Side-chain swaps in a nanobody designed against a Streptomyces FCD domain-containing protein

The target was an FCD domain-containing protein from Streptomyces, possibly a single domain of it: MSTTPDRAPRHNPPEAAPSGGRSLGVSPRQTSSGRAEKAAEKVAGLIESVPPGSRLGTKEHLRTLCGVSVGTFNEALRLLQARGLVTVKPGPGGGLFSAEQSPMVRLGNSVLALDAQANDVADAVRIRDALDPLLIEDALWHASPADVAALRRHITAMEHAVGAADPVAFVHANWRLHAAIAAISPNPLLSSLYTHLLDLIESHTLTVLPTSDQPLGEYIAHRHELHRDLVDALDRRDRDEALRLIHEHNTSLRTGGDPATQH

The starting binder was this nanobody, numbered sequentially rather than by an antibody scheme: EVQLAESGGGLVEPGGSLRLSCAASGRTSSIALLGWGRQAPGKQRELVATITRRGSALYVDSVKGRFTISRDNAKNTVYLQMNSLKPEDTAVYYCNAVDFTGGPEGNRSWGQGTQVTVSS

Folding the sequences together gives this model.
């Protein structure tokens, strides 16, 4: 536990960091979910503008830049550390540093960043499906109320896509939901591998989407409910139901999942 | 596997109403969607209305505002309330159930059908 939790004196602080990068590479947390997610996104943007291993500043300096309380920033820091984006070094010359990615995370990123070919997508789906239970277990243990609120925002986006008969919007909302679930995990290799698999799968899906029709509308309506049920199970900490639901989600198990193993 | 039994069809005057019912039995636990299709003489079968387990309904445009689909999960029964019926609604109405355990195309099962005739 750091120093006593108090608000900084009522002093008019400098403007928020004027040159933080806002890129698609920042934390998957959406701003509608809460202040901790917004703070994490702001710090992630700063990380993208500097070399790995760079000193970002003190914990207090970064908290002040984000304009949040100590408690809110500690939650944001937990998220950033769990995703492998920052490290904390104590003592003189210490503070928060942009993380150097582990060799395993770099290897995963390099291997999965290759061009998408038809065989690569099928392999990516198979691996993604095998990783799903691990991510669900991590979410069951680690999700905060703010995490669940963010997941529900993505469920709402799916609902809107269903109502609009908009499969492209549905695919984007699906990606964001699964990425947000993965971001809960404290395992940066797992989270990074999963997110890169999602990117490859989404990119392919968008290139092969059929035009909207009623069977596709029925399918995305079903998928929306499945994902809502999953988030409900995560919210209730219902492990058996969450694992059953992610397994049902397994229509992408390309080995032709044995009906007996599915139920 | 899944058995679907429709009831409620009949002869009605234009502007009238009918309520169709369909009971599902057998392997019902995997059913994601219940719904209704219809086939008019000389035409291809078309989907009319579909409802999810949680009650989200989809309708074909020609019946929006006139037809209402609902389901009772405890009885595994789906209903179609048909109001303001038109001669164009004359068809055999088929209950259907969809599961997606085999992929995005889904497996759709159909019932035997019930005749709805709208004539003056």
């Amino acid at each position: 536990m750091s120093t006593t939790p108090d608000r900084a004196p009522r002093h008019n602080p400098p403007e928020a960091a004027p040159s933080g990068g806002r890129s698609l590479g920042v934390s998957p947390r959406q701003t509608s979910s809460g202040r901790a997610e917004k703070a994490a996104e702001k710090v992630a943007g700063l990380i993208e503008s500097v070399p790995p291993g760079s000193r970002l500043g003190t914990k207090e300096h970064l908290r002040t830049l984000c304009g949040v309380s100590v408690g809110t920033f500690n939650e944001a820091l937990r998220l950033l550390q769990a995703r492998g984006l920052v490290t904390v070094k104590p003592g003189p010359g210490g503070g928060l540093f942009s993380a150097e990615q582990s060799p395993m995370v770099r290897l995963g990123n390099s291997v999965l960043a290759l061009d998408a070919q038809a065989n690569d997508v099928a392999d990516a789906v198979r691996i993604r499906d095998a990783l799903d239970p691990l991510l669900i277990e991590d979410a069951l243990w680690h999700a905060s109320p703010a995490d669940v609120a963010a997941l529900r925002r993505h469920i709402t986006a799916m609902e809107h896509a269903v109502g609009a008969a908009d499969p492209v919007a549905f695919v984007h909302a699906n990606w964001r939901l699964h990425a947000a679930i993965a971001a809960i995990s404290p395992n940066p290799l797992l989270s990074s591998l999963y997110t890169h698999l999602l990117d490859l799968i989404e990119s392919h899906t968008l290139t092969v989407l059929p035009t909207s029709d009623q069977p596709l509308g029925e399918y995305i309506a079903h998928r929306h409910e499945l994902h809502r049920d999953l988030v409900d199970a995560l919210d209730r900490r219902d492990r058996d139901e969450a694992l059953r639901l992610i397994h049902e989600h397994n229509t992408s198990l390309r080995t032709g999942g044995d009906p007996a193993t599915q139920h | 596997e899944v058995q679907l039994a429709e009831s409620g069809g009949g002869l009605v005057e234009p502007g009238g109403s009918l309520r169709l019912s369909c009971a599902a039995s057998g392997r019902t636990s995997s059913i994601a969607l219940l719904g209704w299709g219809r086939q008019a003489p000389g035409k291809q079968r078309e989907l009319v209305a579909t409802i999810t387990r949680r009650g989200s309904a989809l309708y074909v445009d020609s019946v929006k505002g006139r037809f209402t689909i609902s389901r009772d999960n405890a009885k595994n029964t789906v209903y179609l309330q048909m109001n303001s019926l038109k001669p164009e609604d004359t068809a055999v109405y088929y209950c259907n159930a969809v599961d997606f355990t085999g992929g995005p195309e889904g497996n759709r099962s159909w019932g035997q059908g019930t005749q709805v005739t709208v004539s003056s």

All structures and changes in binding were computed, and none was checked by measurement.

The first design made the swap R108I in the binder's CDR3, where the arginine formed a salt bridge with target E218. Predicted binding was sharply reduced. No reliable complex emerged, probably because isoleucine could supply neither the charge nor the reach to pair with the glutamate.

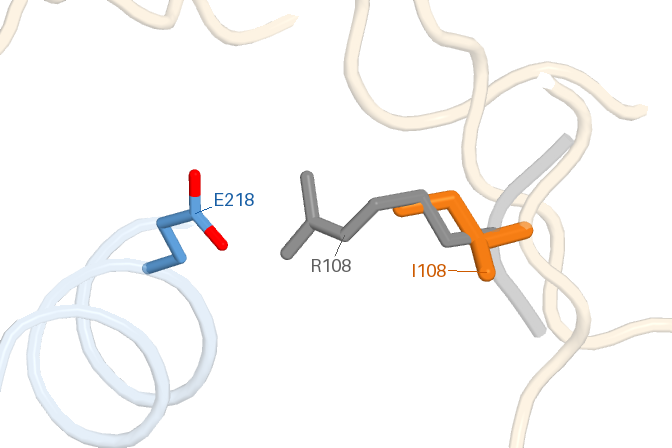
R108I is overlaid on the parent pose near target E218, with the old side chain gray, the new one orange and the target blue. These views use one predicted model apiece and draw its polar contacts as dashes; the description keeps to bonds found in a majority of the models.

P104N replaced a CDR3 proline that rested against target Y219. The swap was predicted to be tolerated, without benefit, and was not kept. The asparagine instead contacted target G257 and hydrogen-bonded to T261, apparently an even trade.

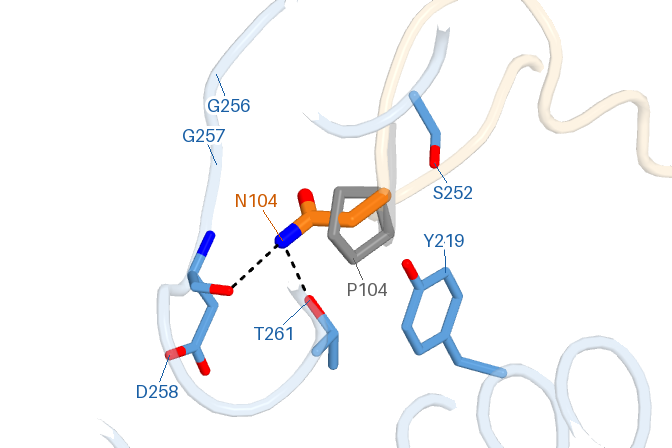
P104N is shown with target Y219, G257 and T261.

In CDR1, L33K put a lysine in place of a leucine lying against target E218. The calculation strongly disfavored it and could not place the binder with confidence. Although lysine complements glutamate in charge, this site may have needed the leucine's nonpolar packing more.

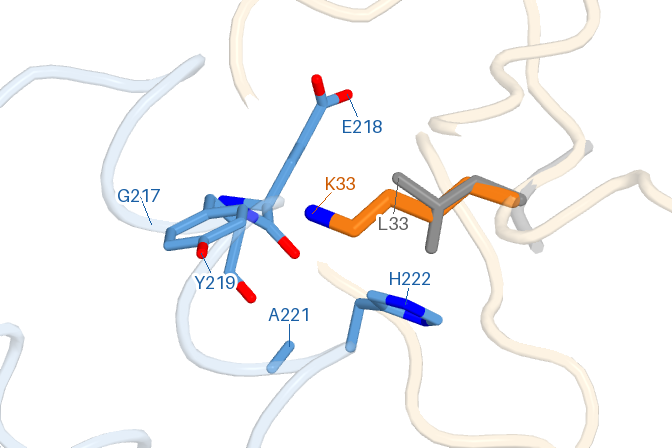
L33K is overlaid on the parent pose beside target E218, A221 and H222.

The next design combined L58F in CDR2 with F100W in CDR3. The leucine had touched target E218, and the phenylalanine target Y219 and H222. The pair greatly underperformed in silico, leaving no dependable binding geometry. Both swaps added bulk, so crowding was plausible, but neither could be blamed individually.

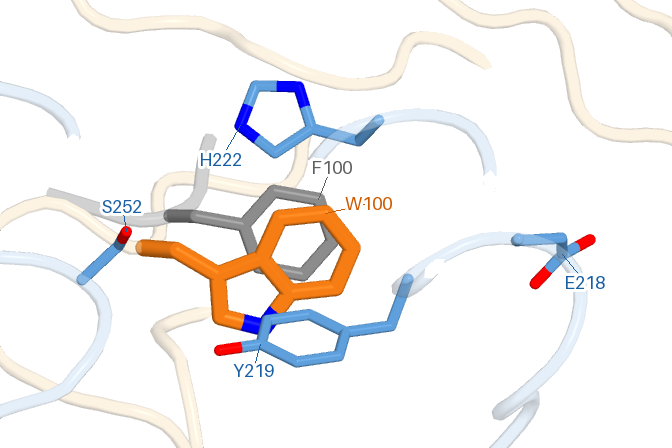
F100W is shown among target E218, Y219, H222 and S252.

S56K and R108K together altered a CDR2 serine that grazed target E225 and the arginine paired with target E218. They were predicted to impair binding, and the binder's placement became uncertain. Lysine keeps arginine's charge but lacks its broad hydrogen-bonding group, which may have mattered, although S56K could also have been responsible.

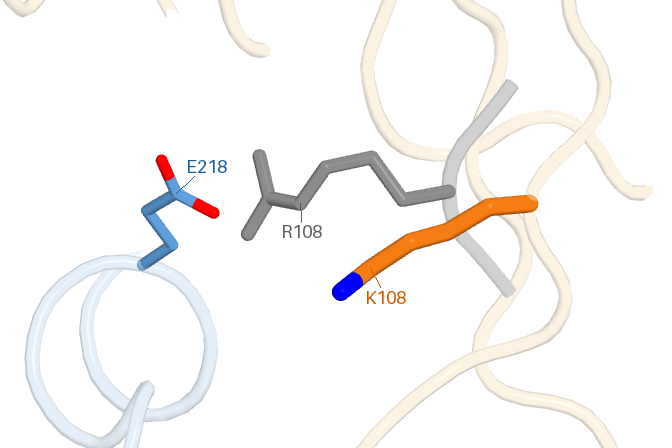
R108K is shown beside target E218.

T52N was tried with T101A. In CDR2, T52 had packed against target A221 and E225 and hydrogen-bonded to the latter, whereas T101 in CDR3 had no lasting target contact. Predicted binding fell steeply, with no convincing complex. The contacts made T52N the likelier cause, but the swaps were not separated.

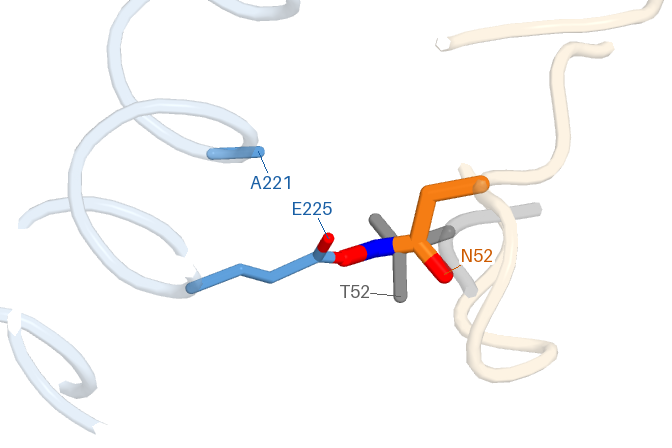
T52N is shown with target A221 and E225.

R53Y changed a CDR2 arginine that had a backbone hydrogen bond with target E225. It was predicted to be highly damaging, and no trustworthy pose remained. A backbone contact did not readily explain this; losing a positive charge near an acidic surface, or disturbing the loop, might have.

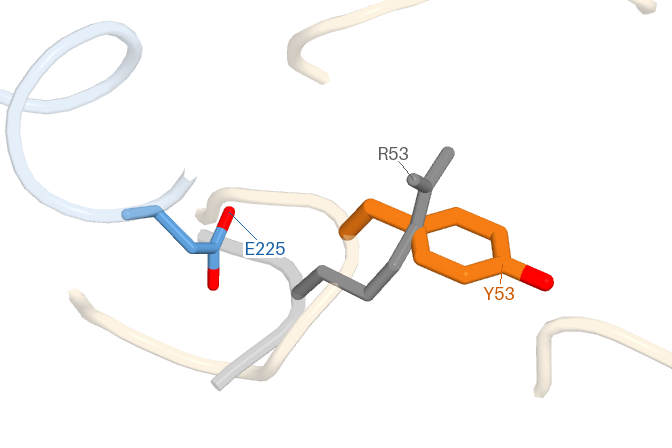
R53Y is shown near target E225.

T101S removed a methyl group from the CDR3 threonine that lacked a steady partner. Predicted binding was essentially unchanged, and the starting nanobody remained the parent sequence. The serine only brushed target T251 and S252, consistent with a peripheral position.

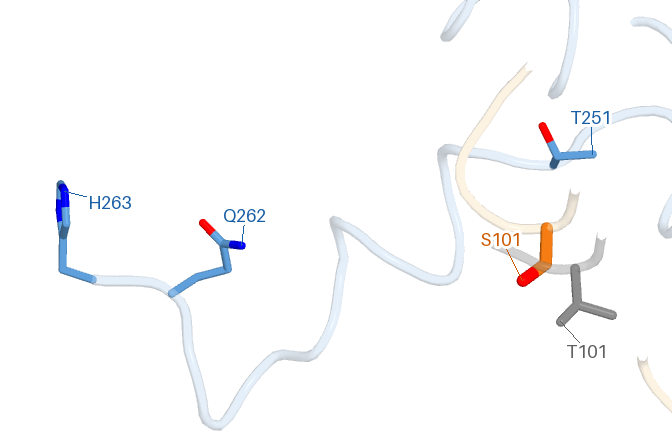
T101S is shown with target T251, Q262 and H263.

A32S added a hydroxyl to a CDR1 alanine that sat against target H222. The calculation favored this design, which became the parent sequence. The serine kept the packing and added a hydrogen bond to the histidine, probably helping by supplying a polar partner with little extra bulk. Elsewhere, binder T50 and L58 gained contact with target L216, while target E218 gained binder F100 as a neighbor and lost L58.

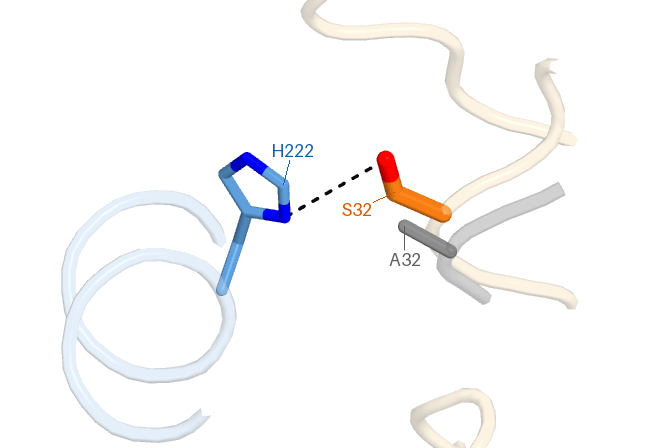
A32S is shown beside target H222.

On this background, T52S and L58Y were combined in CDR2. The threonine had contacted target A221 and hydrogen-bonded to E225, and the leucine now lay against target V162 and L216. The design was predicted to impair binding severely, and it found no well-defined position on the target. Lost threonine packing or an oversized aromatic ring could each have been responsible.

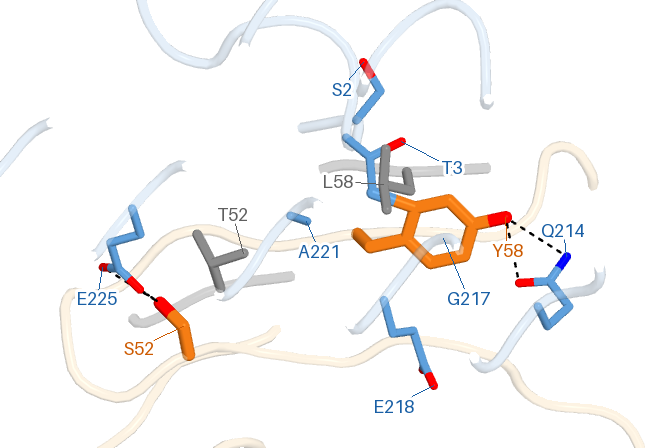
T52S and L58Y are shown with target G217, E218, A221 and E225.

R54N replaced a CDR2 arginine that formed salt bridges with target D229 and D232, despite lying near the like-charged target R228. It also met target E225 through packing and a backbone hydrogen bond. The design underperformed in silico. Asparagine kept those E225 contacts and added hydrogen bonds to E225 and D229, but a neutral amide was probably a poor substitute for the salt bridges. Binder R53 gained a salt bridge with target E248, while binder S32 lost its hydrogen bond to target H222.

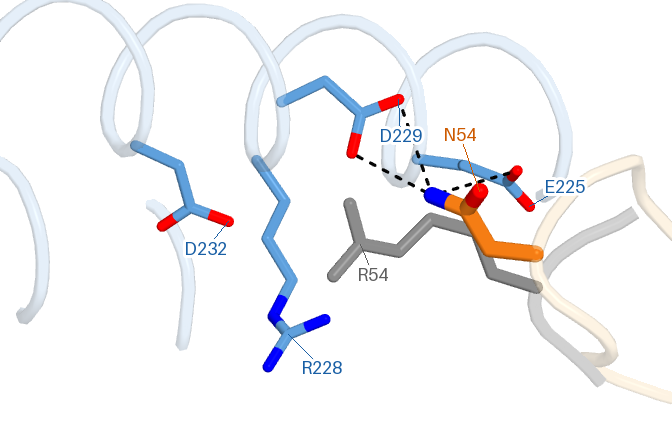
R54N is shown with target E225, R228, D229 and D232.

T50S trimmed a CDR2 threonine that touched target L216 and E218 and hydrogen-bonded to the glutamate. Predicted binding was improved, and the swap joined A32S in the parent sequence. Serine preserved both interactions with E218 while the pose shifted. Binder L47 gained contact with target Q214, binder L58 moved from target L216 to G217, and binder G102 made a backbone hydrogen bond with target T255, although binder P104 left target T261. Removing the methyl group may have let the binder settle more favorably while retaining the useful hydroxyl.

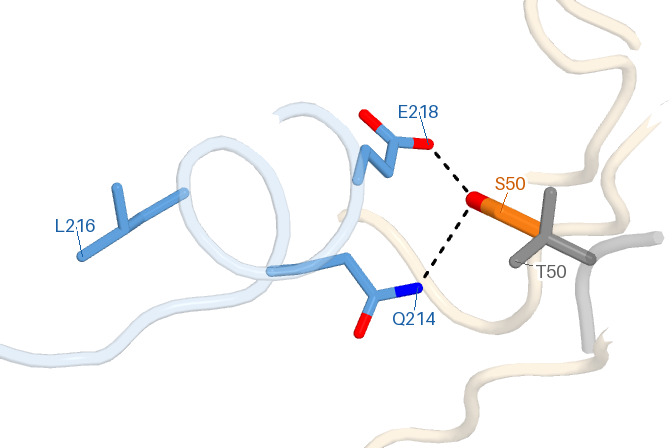
T50S is shown with target Q214, L216 and E218.

T101S was then tried in the new parent sequence, where the threonine lightly touched target E248, T251 and S252. It made no appreciable difference to predicted binding and was not retained. The serine still skimmed T251 and S252. One backbone hydrogen bond appeared between binder R53 and target E225 as another vanished between binder G102 and target T255, perhaps canceling out.

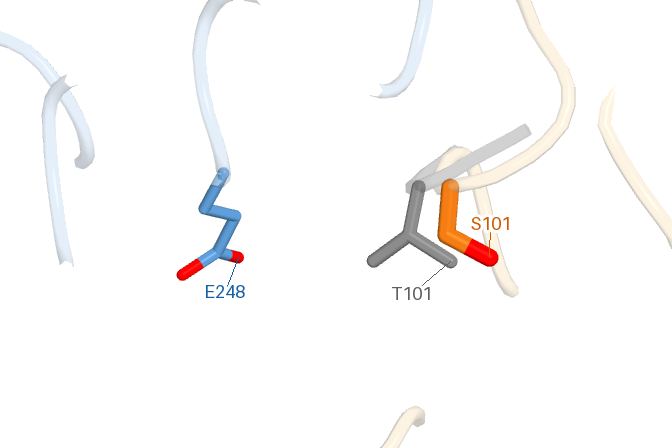
T101S is shown near target E248.

S50R and E105N changed the CDR2 serine hydrogen-bonded to target E218 and a CDR3 glutamate with no consistent target contact. The combination was heavily disfavored by the calculation, even though the arginine formed a salt bridge with E218. The asparagine scarcely reached target P215, and binder L47, T52 and L58 lost their packing against target P215, A221 and G217, respectively. The long arginine may have wedged the surfaces apart, though a contribution from E105N could not be excluded.

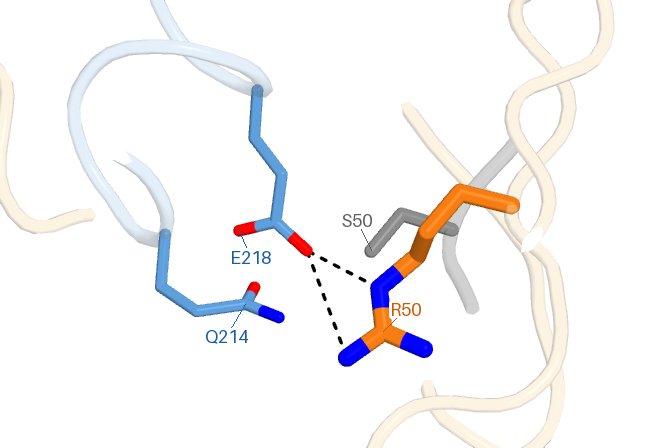
S50R is shown with target Q214 and E218.

N107R placed a positive charge at a CDR3 position with no regular target partner. Predicted binding stayed about level, so the parent sequence was kept. The arginine found no partner either, suggesting that added charge was of little use without an acidic group to pair with.

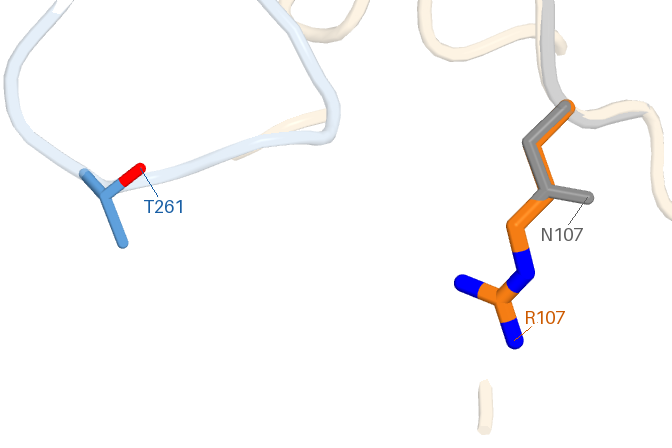
N107R is shown near target T261.

S56V in CDR2 was paired with T101S in CDR3. The old residues had made only glancing contacts, S56 with target E225 and T101 with target E248, T251 and S252. The pair was predicted to be advantageous, and both swaps were carried forward. The valine just reached target V162, and the new serine target S252. Since T101S alone had been neutral in the same parent sequence, the gain probably came from S56V or from the combination, but such faint contacts did not explain it.

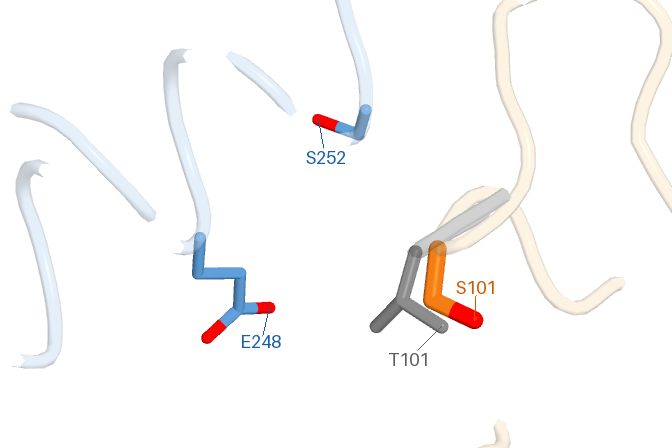
T101S is shown with target E248 and S252.

F100I and R108Q together changed the CDR3 phenylalanine packed against target E218, Y219 and H222 and the arginine salt-bridged to E218. Predicted binding was greatly reduced, and no credible complex was obtained. Losing the charge fitted the earlier result for R108I, while the cost of losing the aromatic ring could not be judged separately.

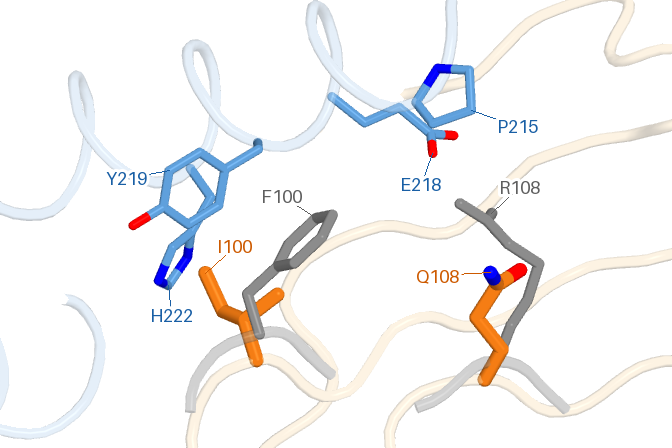
F100I and R108Q are overlaid on the parent pose with target P215, E218, Y219 and H222.

The best design overall carried A32S, T50S, S56V and T101S. It far outperformed the starting nanobody in silico, and its interface was predicted with confidence.

Its sequence was: EVQLAESGGGLVEPGGSLRLSCAASGRTSSISLLGWGRQAPGKQRELVASITRRGVALYVDSVKGRFTISRDNAKNTVYLQMNSLKPEDTAVYYCNAVDFSGGPEGNRSWGQGTQVTVSS

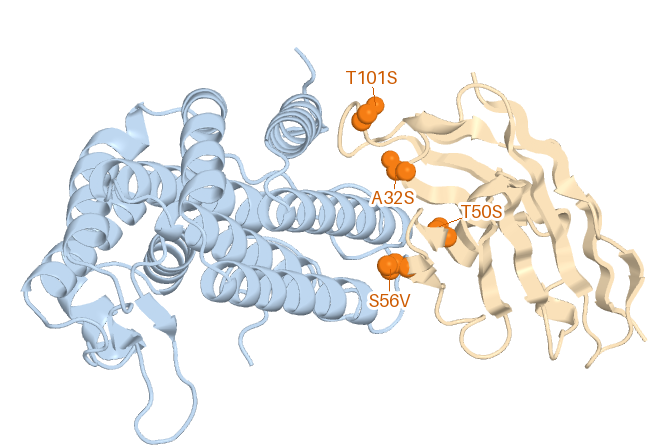
The whole final complex is shown with the target pale blue, the binder pale orange and the side chains that differ from the start as orange spheres.

Taken together, the predictions favored a binder that met the target's acidic helical surface with well-placed arginines and small hydroxyl side chains. Target E218 was central, taking a salt bridge from binder R108, a hydrogen bond from S50 and packing from L33, L58 and F100. Target H222 was better served by serine than by alanine at binder position 32. Further along, binder T52 and R54 engaged target E225, binder R53 and R54 paired with target D229, and R54 also reached target D232. Binder F100 and P104 covered target Y219, while the framework residue L47 lay against target Q214 and P215.

The calculations therefore favored keeping arginine at binder positions 53, 54 and 108, leucine at 33 and serine at 32 and 50. Keeping T52, L58 and F100, adopting V56, and avoiding arginine at 50 or an aromatic ring at 58 were supported less directly, because those swaps were only tried in pairs. Positions 101, 104 and 107 tolerated the single swaps made there. Adding positive charge simply because the target surface was acidic brought no predicted benefit; the predicted gains came from small changes that left the existing salt bridges in place.